# Antibody Fv edits against a C39 peptidase domain protein

The target is a cysteine peptidase family C39 domain-containing protein from Gammaproteobacteria.

Target sequence: SALIDIASALKLQSRALSLSIDELKALKMPCILHWDMKHFVVLVSVSRGRAVIHDPAFGRKVLGLHELSRHFTGVALELWPD

Starting Fv, numbered sequentially along each chain: VH: EVQLVESGGGLVQPGGSLRLSCAASGFTFDDYLMHWVRQAPGKGLEWVASIIPSIDLIYYADSVKGRFTISADTSKNTAYLQMNSLRAEDTAVYYCARMPIGKSGRGHFIDYWGQGTLVTVSS VL: DIQMTQSPSSLSASVGDRVTITCRASQSISNRLAWYQQKPGKAPKLLIYSASTLQSGVPSRFSGSRSGTDFTLTISSLQPEDFATYYCQQLRILPSTFGQGTKVEIK

All structures and binding changes described here come from computation, and none has been measured in an experiment.

## Heavy I101Y and light L94E

Computed binding goes down when heavy I101Y is combined with light L94E. In the starting design, heavy Ile101 rests against target Met37, while light Leu94 lies against target Ala16 and shares a backbone hydrogen bond with it. Neither new residue can be placed reliably, so contacts cannot explain the loss. A bulky ring or a charge may be unwelcome at these nonpolar sites, but the effects cannot be separated. The starting design remains the baseline.

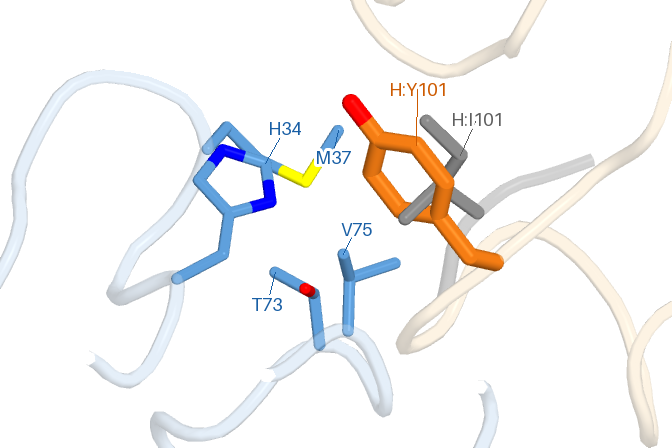
Heavy I101Y, with the old side chain in gray, the new one in orange, and target His34, Met37, Thr73 and Val75 in blue. Here and below, any dashes link polar atoms that lie close in one sampled model; the text goes by what most predictions agree on, which may be fewer bonds.

## Heavy D31E

Heavy D31E leaves computed binding about the same. Asp31 in CDR-H1 only grazes target Met37, and the longer glutamate does no more. Light Arg92 loses a hydrogen bond to the backbone of target Ser18 at no evident cost. The edit is not kept.

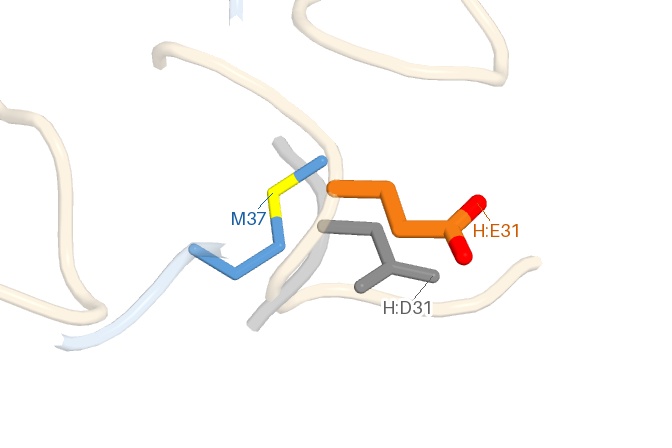
Heavy D31E beside target Met37.

## Heavy K103Y

The heavy K103Y mutant is expected to have much the same affinity as the baseline. Lys103 in CDR-H3 brushes target Phe72 and Thr73, whereas tyrosine spreads across target Asp36, Arg70, His71 and Thr73. However, neighboring heavy Gly102 loses its backbone hydrogen bond with target Thr73, which may cancel the benefit of the added packing. Lysine stays.

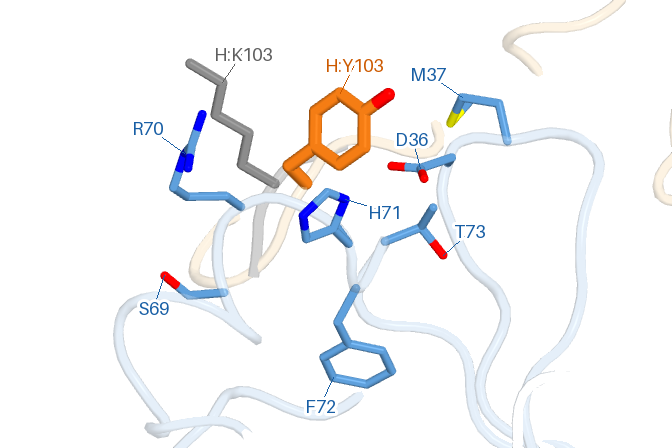
Heavy K103Y with target residues including Asp36, Arg70, His71 and Thr73.

## Heavy G105S and light L94F

Pairing heavy G105S with light L94F makes no clear difference to computed binding. Neither glycine nor serine at heavy 105 has a lasting contact with the target. Light Phe94 reproduces leucine's backbone hydrogen bond and packing at target Ala16, although heavy Leu57 loses contact with target Leu77. A larger hydrophobic residue seems tolerated at light 94, but neither edit is carried forward.

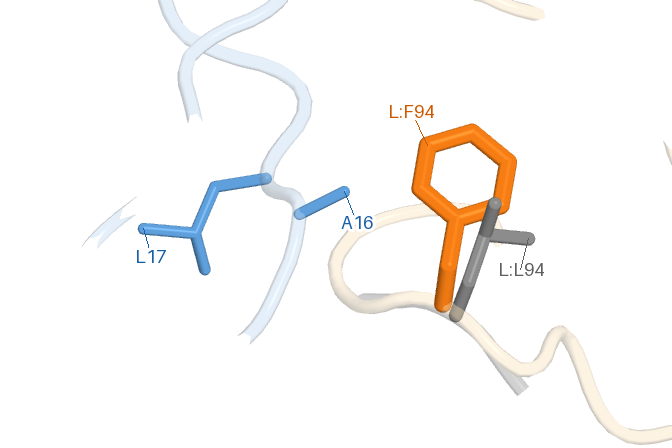
Light L94F next to target Ala16 and Leu17.

## Light S30H

With light S30H, predicted affinity holds roughly steady. Ser30 in CDR-L1 hydrogen bonds to target Glu23, and histidine instead leans against that residue. The serine's bond may be dispensable because light Arg32 and Arg92 already form salt bridges with the same carboxylate. The baseline is unchanged.

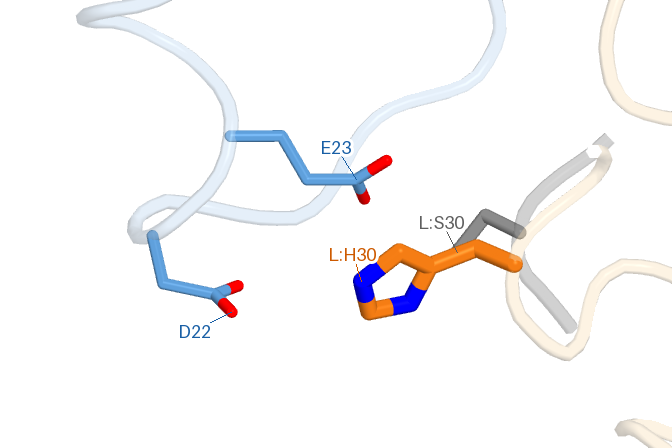
Light S30H near target Asp22 and Glu23.

## Light I93Q

Light I93Q is expected to enhance affinity. Ile93 in CDR-L3 contacts target Arg15 and Leu17, and glutamine retains only Leu17. The new interactions appear on the other antibody chain, where heavy Tyr59 now hydrogen bonds to target Ser14 and packs against it. The benefit may therefore be indirect, with a flexible polar side chain letting the adjacent loops settle differently. This mutant becomes the baseline.

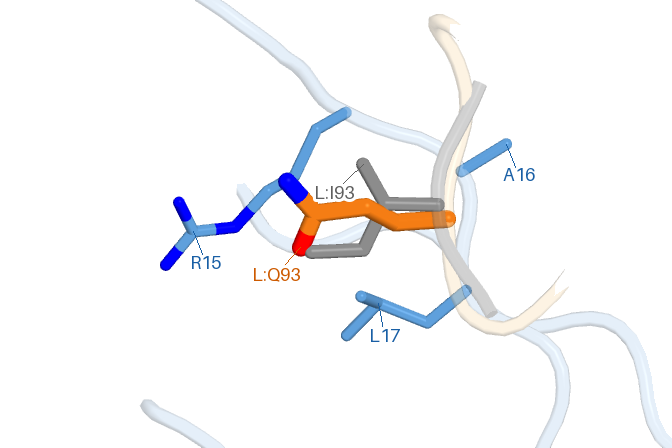
Light I93Q alongside target Arg15, Ala16 and Leu17.

## Heavy I52T

Heavy I52T sends computed binding down. In the baseline, Ile52 of CDR-H2 makes glancing contact with target His34 and Val75, and threonine reaches only His34. Packing also disappears between heavy Asp56 and target Ser1, heavy Tyr59 and target Ser14, and heavy Ser104 and target Ser69. Isoleucine's nonpolar bulk may support the surrounding loops more than its own contacts suggest, and it is retained.

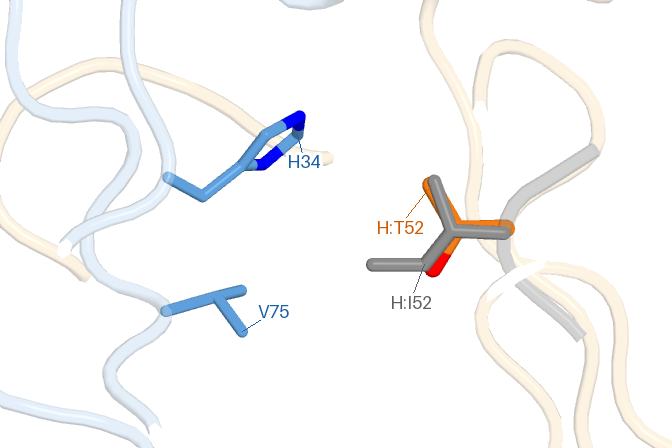
Heavy I52T with target His34 and Val75.

## Heavy H108R and light R92Q

Together, heavy H108R and light R92Q are expected to reduce affinity sharply. Heavy Arg108 preserves histidine's hydrogen bonds to target Ser18 and the Thr73 backbone, but no longer sits against target Gly74. Light Gln92 still bonds to the backbone of target Ser18 but, being neutral, gives up the salt bridge to target Glu23.

Light Arg32 also loses its hydrogen bond to target Ser18, and heavy Tyr59 and Ser104 lose packing on target Ser14 and Ser69, respectively. New contacts from heavy Tyr59 to target Leu77 and from light Gln93 to target Arg15 do not compensate. The missing salt bridge is a plausible cause, but so is a poor fit of arginine at heavy 108. Both edits are dropped.

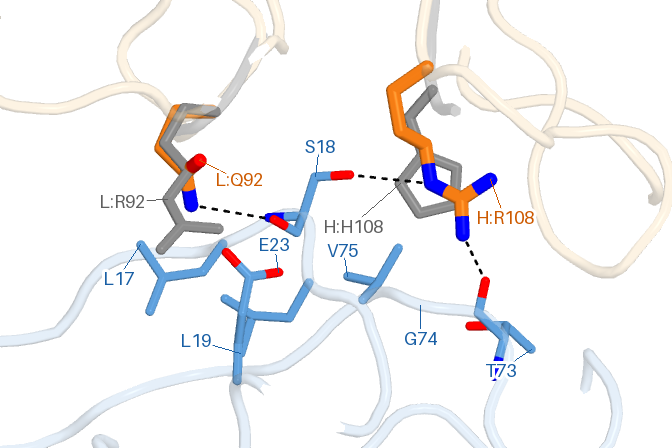
Light R92Q and heavy H108R around target Ser18, Glu23, Thr73 and Gly74.

## Heavy S104R

Computed binding is essentially unmoved by heavy S104R. Ser104 touches target Ser69, while arginine finds no stable partner. That contact at the tip of CDR-H3 therefore seems to contribute little, and its loss in other mutants probably does not explain their outcomes. The baseline keeps serine.

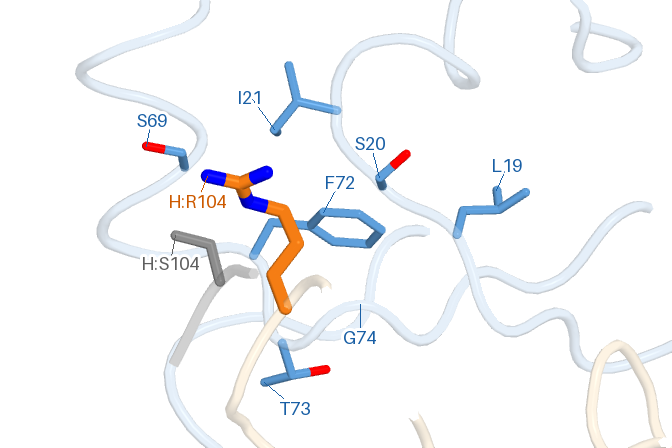
Heavy S104R with target residues including Ile21, Ser69 and Phe72.

## Heavy Y59A

Heavy Y59A is predicted to reduce affinity. Tyr59 in CDR-H2 covers target Ile4, Ser14, Arg15 and Ala16, and hydrogen bonds to Ser14. Alanine is too short to maintain any of this. A broad ring with a polar tip appears well suited to this strand, although the mutant does not separate the ring's contribution from the hydroxyl's. Tyrosine stays.

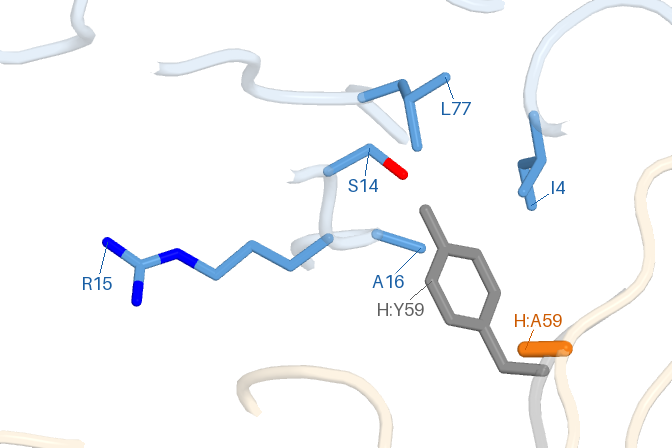
Heavy Y59A facing target Ile4, Ser14, Arg15 and Ala16.

## Light R92K

Light R92K gives about the same computed binding as the baseline. Like arginine, lysine bonds to the backbone of target Ser18 and forms a salt bridge with target Glu23. Only the contact between heavy Ser104 and target Ser69 is lost. Either long, positive side chain seems to serve here, which fits a role for charge without proving one. The edit is not adopted.

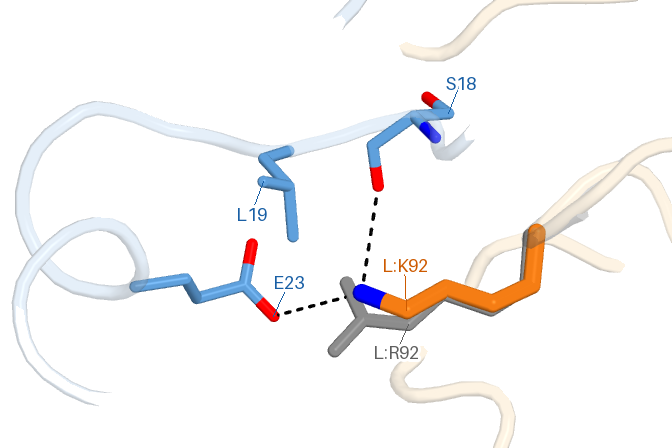
Light R92K with target Ser18, Leu19 and Glu23.

## Heavy G102Y and heavy H108Y

In the mutant carrying heavy G102Y and H108Y, computed binding goes down. Heavy Gly102 only skims target Met37 and Thr73 in the baseline, and tyrosine makes similarly faint contact with Thr73 and Gly74. Heavy Tyr108 keeps the bond to the target Thr73 backbone and extends its packing to Val75, but loses histidine's hydrogen bond to target Ser18.

The light Leu91 backbone picks up a bond to that serine, and heavy Ser104 leaves target Ser69. The decline could reflect the lost histidine bond or the replacement of a flexible glycine in CDR-H3. Neither edit is kept.

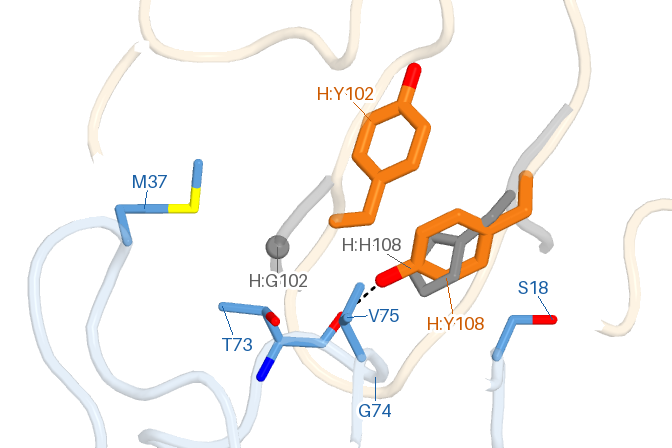
Heavy H108Y and G102Y among target Ser18, Met37, Thr73, Gly74 and Val75.

## Heavy I101L

Computed binding goes up with heavy I101L. Leucine lies against target Met37 just as isoleucine does, so the differences show up around it. Heavy Ile52 and His108 gain packing against target Val75, and heavy Asp30 against target Lys38, while heavy Ser104 parts from target Ser69. Moving the side chain's branch away from the backbone may allow a closer fit with the same hydrophobic volume. The edit joins light I93Q in the baseline.

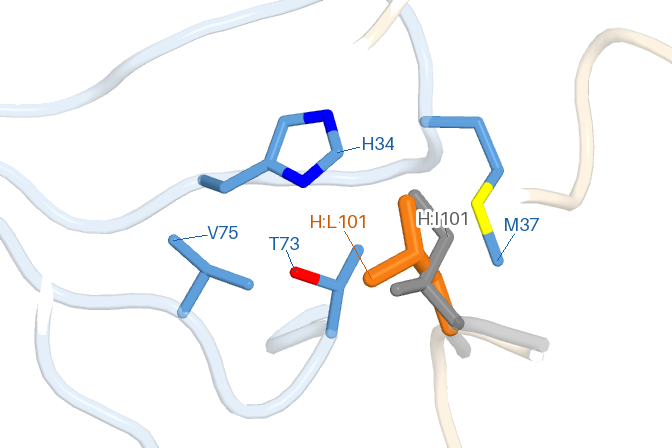
Heavy I101L beside target His34, Met37, Thr73 and Val75.

## Heavy I55V and light L91V

The combination of heavy I55V and light L91V is expected to enhance affinity. Heavy Val55 keeps isoleucine's contacts with target His34, Lys38 and Phe40, adds His39, and forms a backbone hydrogen bond with target Ser1. Light 91 has only marginal contact with target Ser18 as either leucine or valine, but light Arg32 gains a bond to that serine's backbone. Shorter side chains may let the loops approach more closely, though neither edit can be credited alone. Both enter the baseline.

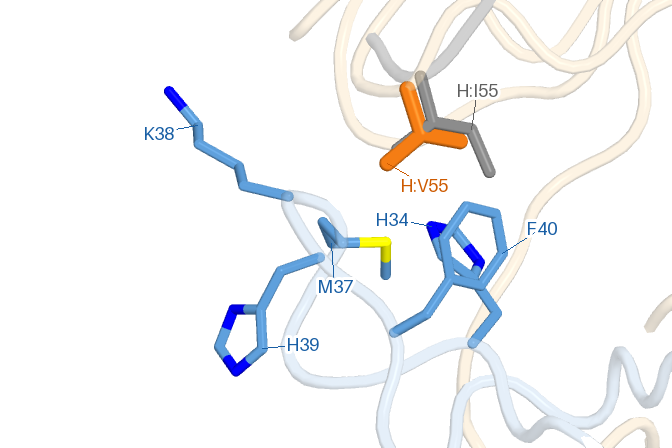
Heavy I55V with target His34, Met37, Lys38, His39 and Phe40.

## Heavy L101T and light L94I

With heavy L101T and light L94I, computed binding drops steeply. Heavy Thr101 contacts target Val75 in place of Met37, whereas light Ile94 preserves leucine's interactions with target Ala16. CDR-H2 loosens: heavy Ile52 and Tyr59 lose packing against target Val75 and Ser14, respectively, and heavy Val55 loses its bond with target Ser1. New contacts from heavy Lys103 to target Arg70 and His71 do not make up the difference.

These changes point toward the smaller, polar threonine, but an effect of the altered branching at light 94 cannot be excluded. Both edits are discarded.

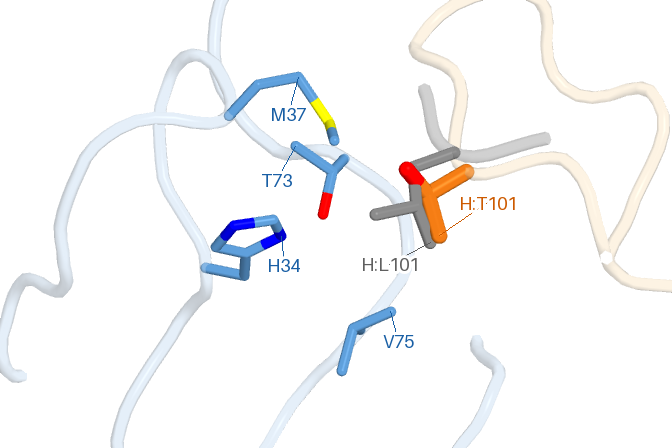
Heavy L101T near target His34, Met37, Thr73 and Val75.

## The resulting design

The best design carries heavy I55V and I101L with light L91V and I93Q. Its computed binding is far above that of the starting Fv, and its interface is modelled with moderate confidence.

Final sequence: VH: EVQLVESGGGLVQPGGSLRLSCAASGFTFDDYLMHWVRQAPGKGLEWVASIIPSVDLIYYADSVKGRFTISADTSKNTAYLQMNSLRAEDTAVYYCARMPLGKSGRGHFIDYWGQGTLVTVSS VL: DIQMTQSPSSLSASVGDRVTITCRASQSISNRLAWYQQKPGKAPKLLIYSASTLQSGVPSRFSGSRSGTDFTLTISSLQPEDFATYYCQQVRQLPSTFGQGTKVEIK

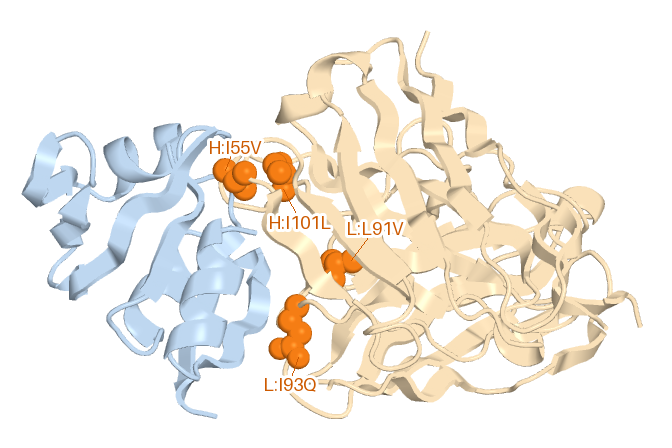
The whole final complex, with the target in pale blue, the binder in pale orange, and side chains that differ from the start as orange spheres.

## What the predictions favor

Around target His34, Met37, Phe40 and Val75, the predictions favor aliphatic side chains of particular shapes: leucine at heavy 101, isoleucine at heavy 52, and valine at heavy 55, the last tested only with light Val91. Heavy Asp30 borders this patch with a salt bridge to target Lys38.

Along the target strand from Ser14 to Leu19, the favored design uses a tyrosine at heavy 59, backbone hydrogen bonds from light 92 and 94, and a hydrophobic side chain at light 94. Glutamine is preferred to isoleucine at light 93. Heavy His108 links target Ser18 to the Thr73 backbone, while positive residues at light 32 and 92 meet target Glu23.

The predictions argue against shrinking heavy Tyr59 to alanine or replacing heavy Ile52 with threonine. Evidence from paired edits also advises caution with tyrosine or threonine at heavy 101, larger residues at heavy 102 and 108, a neutral residue at light 92, and glutamate or isoleucine at light 94. The larger side chains tried at heavy 31, heavy 103 to 105 and light 30 bring no computed gain. Overall, the models favor modest changes in side-chain shape that preserve the backbone hydrogen bonds and salt bridges.